Designing a minibinder for an aminomethyltransferase folate-binding domain-containing protein

The surface the binder covers combines an extended stretch near the target's N-terminus, a sheet face with both hydrophobic and charged side chains, and the C-terminal tail. The target is an aminomethyltransferase folate-binding domain-containing protein from a marine sediment metagenome, possibly a single domain of it.

Target sequence: MATTAITPTPLVRDVVSADILDAAGTVATTPSDGWVIAAPVGPDVDLLLKFLVDATGDTITIKAGDRPPSHLSGLGDLALVLAASDVRYIMVEKGRFLQDDGTFLVVCTDAGTTCYAFTIPKIL

The starting binder has 67 residues and meets this surface mainly with its first strand and its helix.

Starting sequence: HNDDDDEEEVTIILKNVPKKEVKLATAAILQILLQRAADAGLEPIEVKVRVSPDGKETTLSVRFKRQ

The predicted pose of the binder on its target:
């Protein structure tokens, strides 16, 4: 098992956020083992992911959580098919995708795919 | 008649967003903000996206009113 850990970068209100770009992205050590992303700390914080694929394209799978609520049960994994050199931003729904260990699991097939993770605190 | 107390502005400033990704990145964040605003009883009244002259800062500003 060669999962790659990501700690999300917090985006904050009214402050220049940490670098959102290429230098902050993470390539999975082993695509099929993928990335393990720490759950956002605190209530009402959303997870935003960015994927950057290389000239091969990729299929990226956000793995279904261990205990989805009943209204999300049966939806399973989310597969994202990205063409060569595409970029995708996606919000990750905690209820559907959260693992029992408090992380999110994302896998892919191409070694060139880069994953970025961010948190967006709730506005009040 | 002063409506400013019913309005709120949220500004997110992103560093080093590639030019080709500005619309994608700001749209994804905007979607999150709009979902939260609806849950909080806030209505969007103005959305602005600006890229700084040097291209290094991308600003998303959304103004809301309570309804």
């Amino acid at each position: 098992m060669a999962t790659t850990a990501i700690t999300p970068t917090p985006l904050v209100r009214d402050v220049v956020s940490a670098d959102i770009l290429d230098a902050a992205g993470t390539v999975a050590t082993t695509p099929s083992d993928g990335w393990v992303i720490a759950a956002p700390v605190g209530p009402d914080v959303d997870l935003l992911l960015k994927f950057l694929v290389d000239a091969t394209g990729d299929t990226i799978t956000i793995k279904a959580g261990d205990r989805p609520p009943s209204h999300l049960s049966g939806l399973g994994d989310l597969a994202l098919v990205l063409a060569a050199s595409d970029v995708r931003y996606i919000m990750v729904e905690k209820g559907r995708f959260l693992q029992d260990d408090g992380t999110f699991l994302v896998v892919c097939t191409d070694a060139g795919t880069t994953c970025y993770a961010f948190t967006i605190p709730k506005i009040l | 008649h002063n409506d400013d107390d019913d309005e709120e502005e949220v500004t997110i400033i992103l560093k080093n967003v590639p030019k080709k990704e500005v619309k994608l990145a700001t749209a994804a964040i905007l979607q999150i903000l709009l979902q939260r605003a609806a849950d909080a009883g806030l209505e969007p009244i103005e959305v602005k996206v600006r890229v700084s002259p040097d291209g290094k800062e991308t600003t998303l500003s959304v103004r809301f009113k309570r309804q």

All structures and outcomes here are computed predictions, and none has been confirmed by experiment. Each round alters the incumbent, the best design so far, and is compared with it. Changes always refer to binder residues.

Q: In round 1, what does I12->L do in the binder's first strand?

A: It is expected to leave affinity about the same. I12 only grazes target V12 and R13, whereas leucine rests against target R13 and P121. Small gains and losses elsewhere accompany this closer fit, and the starting design remains the incumbent.

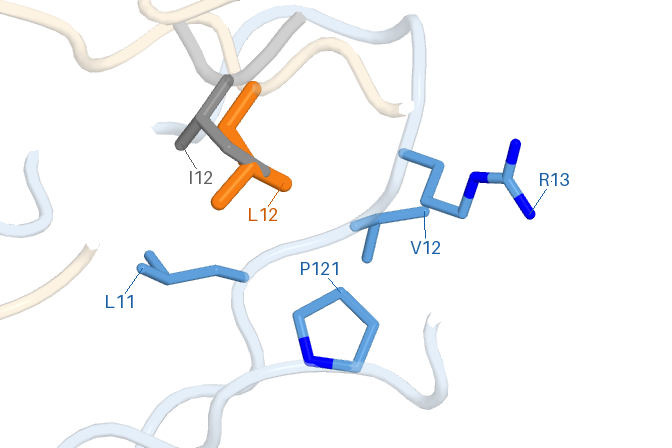
I12->L near target L11, V12, R13 and P121, with the old side chain gray, the new one orange and target residues blue. The close-ups each come from a single predicted structure, whose polar contacts are dashed; the text follows the consensus of the predictions, so the two can differ.

Q: Round 2 tries L33->E in the helix. How does it fare?

A: The variant is expected to be a far weaker binder and is dropped. L33 makes only glancing contact with target I123, yet with glutamate there is no reliable placement for the binder. A charge may be costly in these hydrophobic surroundings, or leucine may support the binder's own fold.

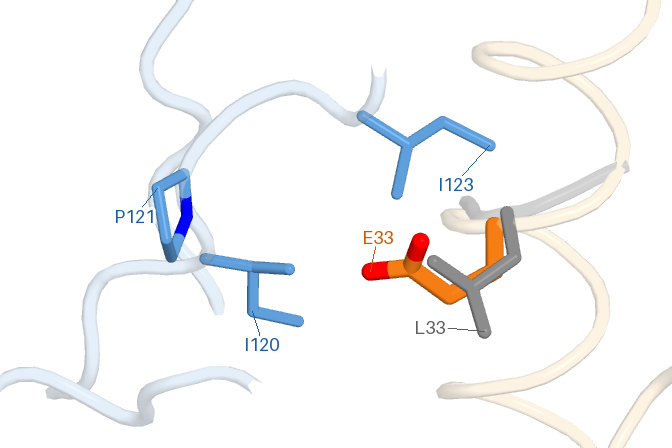
L33->E laid onto the incumbent's pose, with target I120, P121 and I123.

Q: Round 3 combines V10->E and I13->T in the first strand with N16->F and V17->L in the following loop. What results?

A: Together they are expected to reduce affinity, so none is kept. Binder position 10 loses target R13, and position 13 loses target V15 while keeping its backbone hydrogen bonds. F16 gives up asparagine's hydrogen bond to target D19, and position 17 shifts from target L21 to I20. Any of these could contribute.

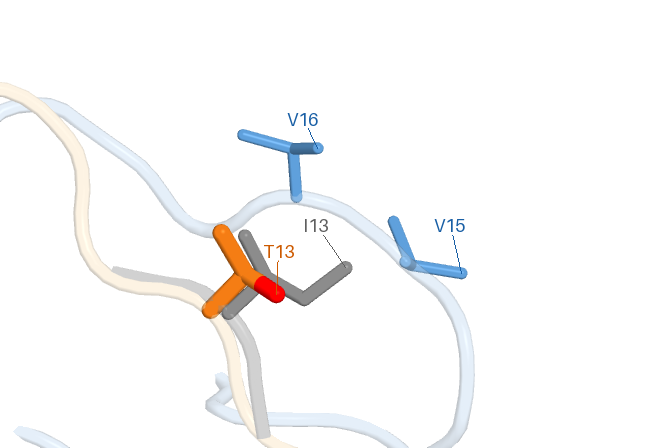
I13->T beside target V15 and V16.

Q: What happens in round 4, with R36->V in the helix?

A: A weaker binder is expected, and the incumbent stays. R36 forms a salt bridge with target D46, hydrogen-bonds to the backbone of target I120 and P121, and lies along the tail. Valine holds no lasting contact and the binder sits differently, probably because a short hydrocarbon cannot replace those polar links.

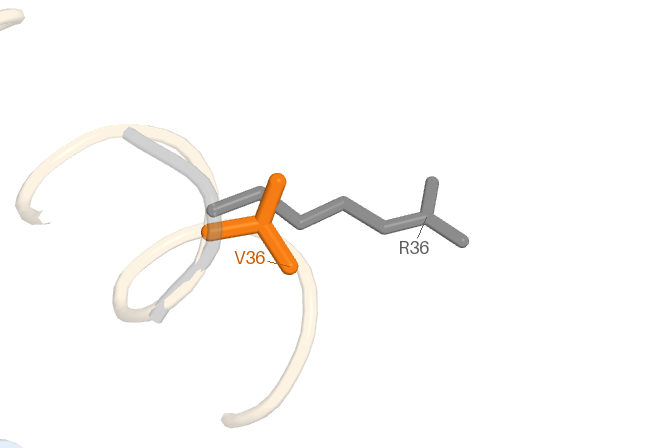
R36->V, with the old binder laid onto the new pose and no target residue close enough to draw.

Q: Round 5 brings V10->L and E57->N in strands, P18->L in the loop and A37->E in the helix. What is the effect?

A: Expected affinity hardly moves, and the set is left behind. Binder L10 covers target R13 and I123 as valine does. Position 18 lets go of target L21, position 37 loses its faint touch on target I123, and position 57 loosens from target V16. New packing elsewhere may compensate.

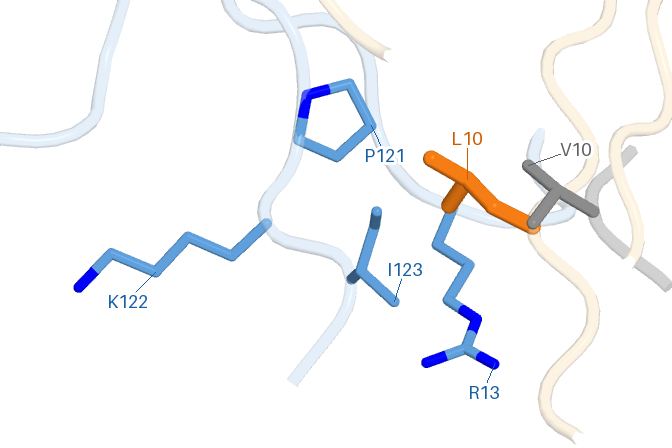
V10->L with target R13, P121, K122 and I123.

Q: How do K20->Y and R36->W, both in the helix, perform in round 6?

A: The pair is expected to reduce affinity and is discarded. K20 has no persistent target contact to lose, while tryptophan removes the charge with which R36 pairs with target D46. That makes position 36 the likelier cause, but the changes are not separated, and the variant's placement is too uncertain to read contacts from.

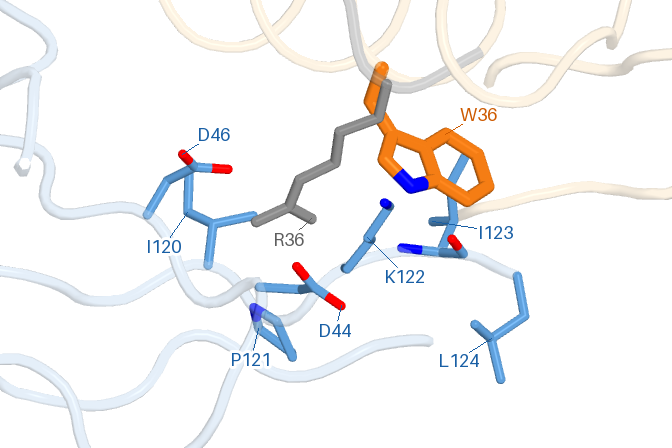
R36->W laid onto the incumbent's pose, with target D44, D46 and I120 through L124.

Q: Round 7 tests R36->K alone. What follows?

A: Lysine is expected to enhance affinity, and this design becomes the incumbent. K36 keeps the salt bridge to target D46 and the hydrogen bonds to the backbone of target I120 and P121, and adds one to the backbone of target D44. Its compact charged tip seems to fit this cluster of oxygens better than arginine's broad, flat group.

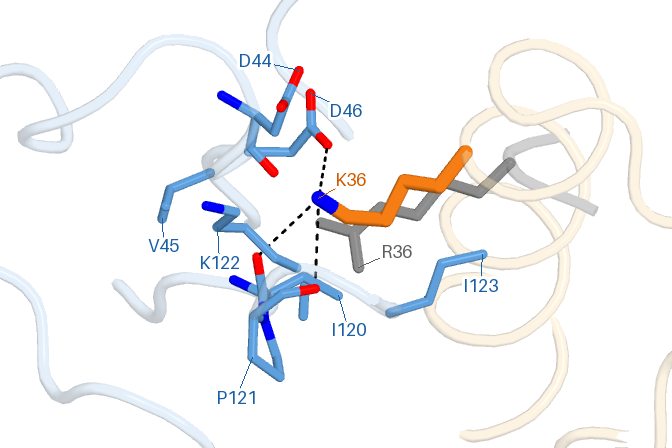
R36->K among target D44, V45, D46 and I120 through I123.

Q: In round 8, what comes of E21->K in the helix?

A: This variant is expected to be a weaker binder, so E21 stays. Although it lies near the like charge of target D22, the glutamate pairs with target K50, hydrogen-bonds to target Y89 and rests on target V87 and Y89. Lysine keeps none of this and the pose shifts, plausibly through loss of the salt bridge and repulsion from target K50.

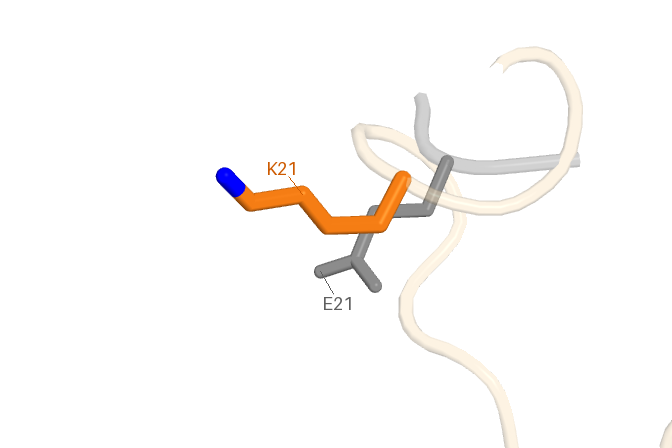
E21->K, with the old binder laid onto the new pose and no target residue within drawing range.

Q: Round 9 pairs I12->L in the first strand with L24->I in the helix. What is the outcome?

A: A stronger binder is expected, and both changes carry forward. Binder position 12 touches target L11, R13 and P121 before and after. I24 adds target V87 to leucine's contact with target Y89, and binder K15 gains a backbone hydrogen bond to target S17. Since I12->L alone is neutral in round 1, L24->I may matter more, though that comparison uses an earlier incumbent.

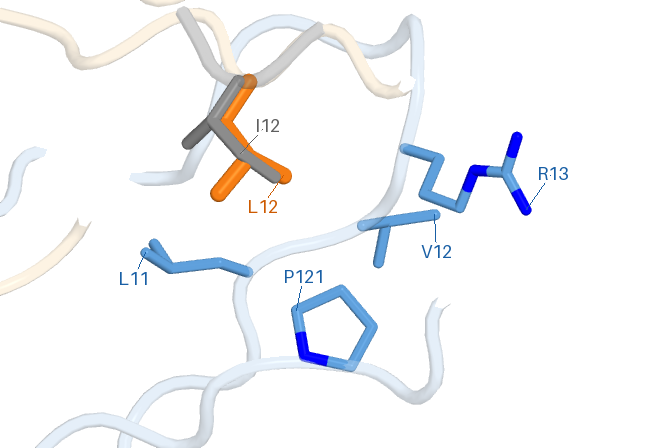
I12->L against target L11, V12, R13 and P121.

Q: What does round 10 give, with E8->I and T58->V in strands and K20->R and Q31->K in the helix?

A: The group is expected to enhance affinity, and all of it enters the incumbent. Binder R20 hydrogen-bonds to the backbone of target S85, a link lysine does not make. I8 merely brushes target I123 and L124, where E8 rests on L124, and positions 31 and 58 have no sustained target contact either way. The new bond is a plausible contributor, but no change is isolated.

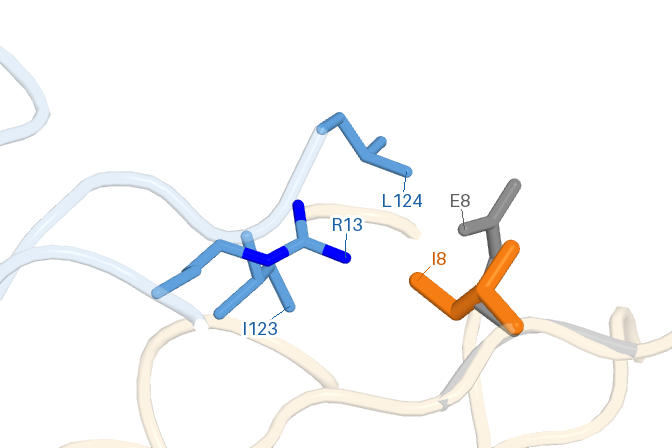
E8->I near target R13, I123 and L124.

Q: Round 11 makes A37->G in the helix and K48->S in the second strand. How does it compare?

A: No real difference in affinity is expected, and the incumbent stands. Both alanine and glycine only skim target I123, and binder position 48 makes no stable target contact in either form. Neither side chain appears to carry much of the interface.

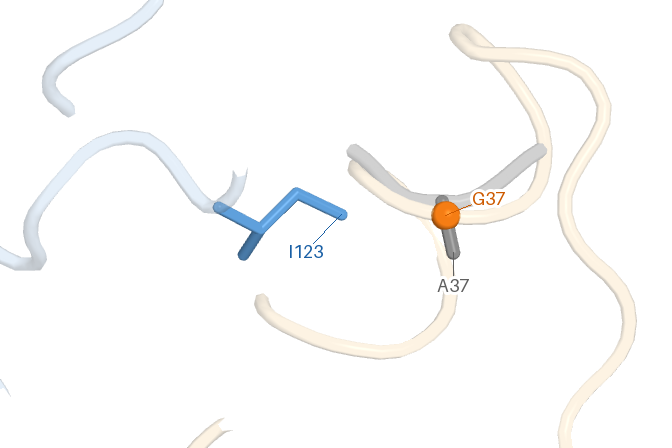
A37->G next to target I123.

Q: In round 12, V17->A in the loop joins I29->V, K36->N and A40->E in the helix. What happens?

A: The result is expected to be a much weaker binder and is set aside. Binder N36 hydrogen-bonds to target D46 but loses lysine's salt bridge and backbone links. A17 withdraws from target I20, V29 loses target L48, and E40 gives up alanine's contact with target L124. Losing the charge at 36 fits earlier rounds, though the lost hydrophobic packing may share the blame.

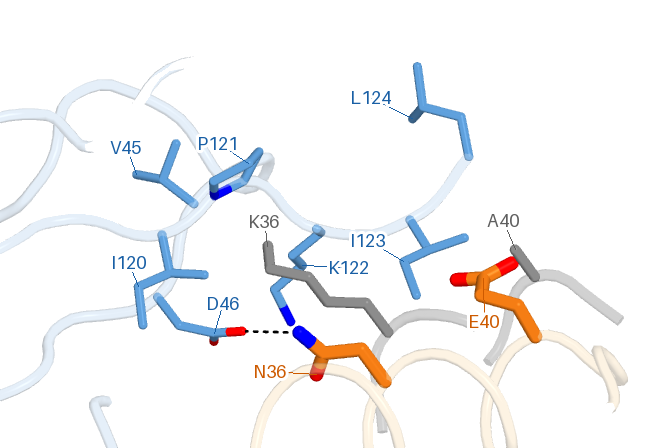
K36->N and A40->E with target V45, D46 and I120 through L124.

Q: What do N16->P in the loop and E21->D in the helix do in round 13?

A: They are expected to reduce affinity sharply, and neither is retained. Binder D21 still bonds to target K50 and Y89 but no longer reaches target V87. Proline, which has no backbone NH, loses asparagine's hydrogen bonds to target D19 and the backbone of target L21. Neighboring binder K15 also loses its backbone bonds to target S17 and I20. A disrupted strand pairing could explain the drop, as could the shorter acid.

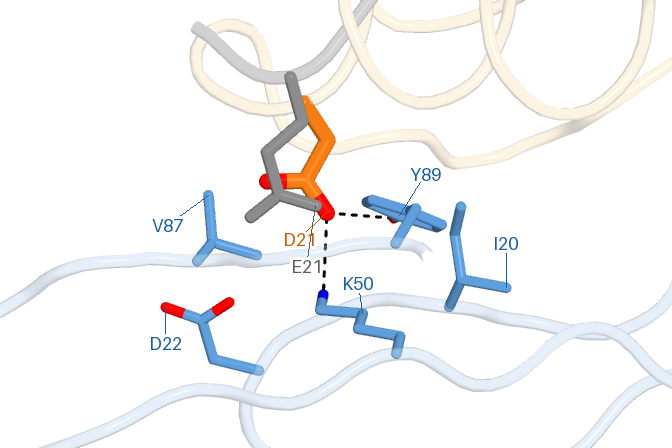
E21->D with target I20, D22, K50, V87 and Y89.

Q: Round 14 puts E9->R and L14->I in the first strand, and A25->L and A37->I in the helix. Where does that lead?

A: Affinity is expected to stay roughly level, so the incumbent is unchanged. Binder position 9 bonds to target R13 through its backbone, which survives the charge reversal. I14 loosens from target L11, L25 rests on target Y89 as alanine does, and I37 settles against target I123. These shifts may simply cancel.

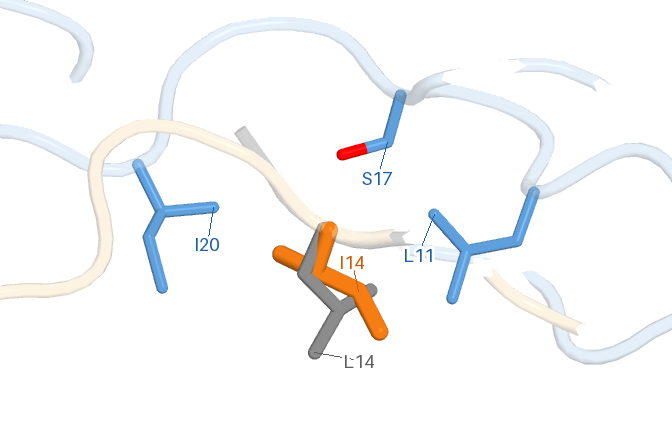
L14->I near target L11, S17 and I20.

Q: What does A37->G do by itself in round 15?

A: It is expected to bind about as well as the incumbent and is not adopted. The marginal contact with target I123 persists. Binder F64 picks up target I123, while binder K36 loses its bond to the backbone of target I120. As in round 11, the methyl group looks dispensable.

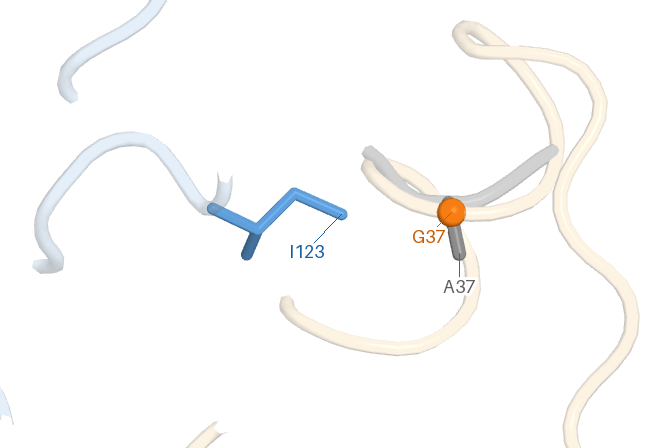
A37->G beside target I123.

Q: Round 16 tries E21->N in the helix. What is the result?

A: A large reduction in affinity is expected, and the change is rejected. E21 links target K50, V87 and Y89, whereas the asparagine variant has no dependable pose. Asparagine is both shorter and uncharged, so, taken with the lysine and aspartate variants, this suggests the site needs glutamate's reach as well as its charge.

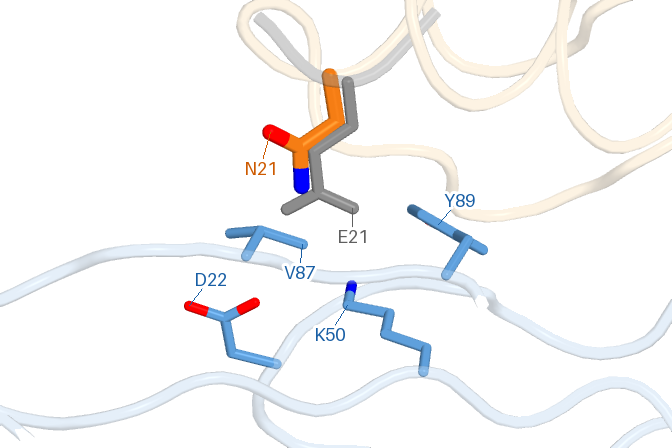
E21->N laid onto the incumbent's pose, with target D22, K50, V87 and Y89.

The best design overall comes from round 10 and carries E8->I, I12->L, K20->R, L24->I, Q31->K, R36->K and T58->V. It is expected to be a far stronger binder than the start, and its interface is predicted with confidence.

Final sequence: HNDDDDEIEVTLILKNVPKREVKIATAAILKILLQKAADAGLEPIEVKVRVSPDGKEVTLSVRFKRQ

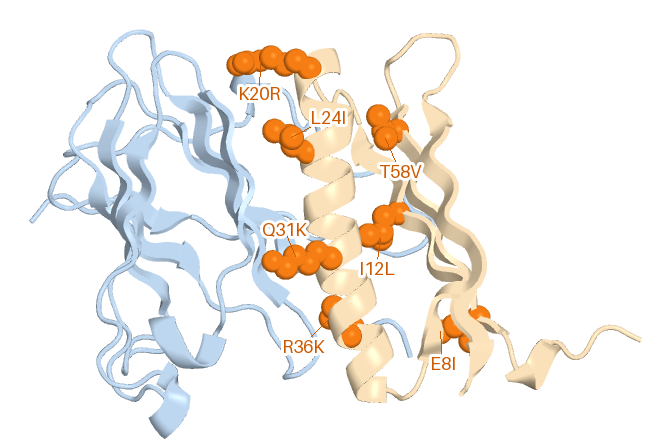
The whole final complex, with the target pale blue, the binder pale orange and side chains that differ from the start as orange spheres.

The predictions favor a charged anchor toward each end of the binder's helix. Position 21 wants glutamate, reaching target K50, V87 and Y89. Position 36 wants a long, positive side chain, preferably lysine, to meet target D46 and the surrounding backbone oxygens. Between them, hydrophobic binder residues I24, A25, I29 and I32 cover target V87, Y89, L48, M91 and I120. Arginine at binder position 20 may help by bonding to target S85.

Along the first strand and loop, the predictions favor intact backbone pairing with target D14, S17, I20 and L21, hydrophobic side chains at binder positions 10, 12 and 13, and asparagine at 16 facing target D19. Binder position 37 tolerates variety. They argue against shortening or neutralizing either anchor, reversing the charge at 21, or placing glutamate at 33 and, less certainly, proline at 16.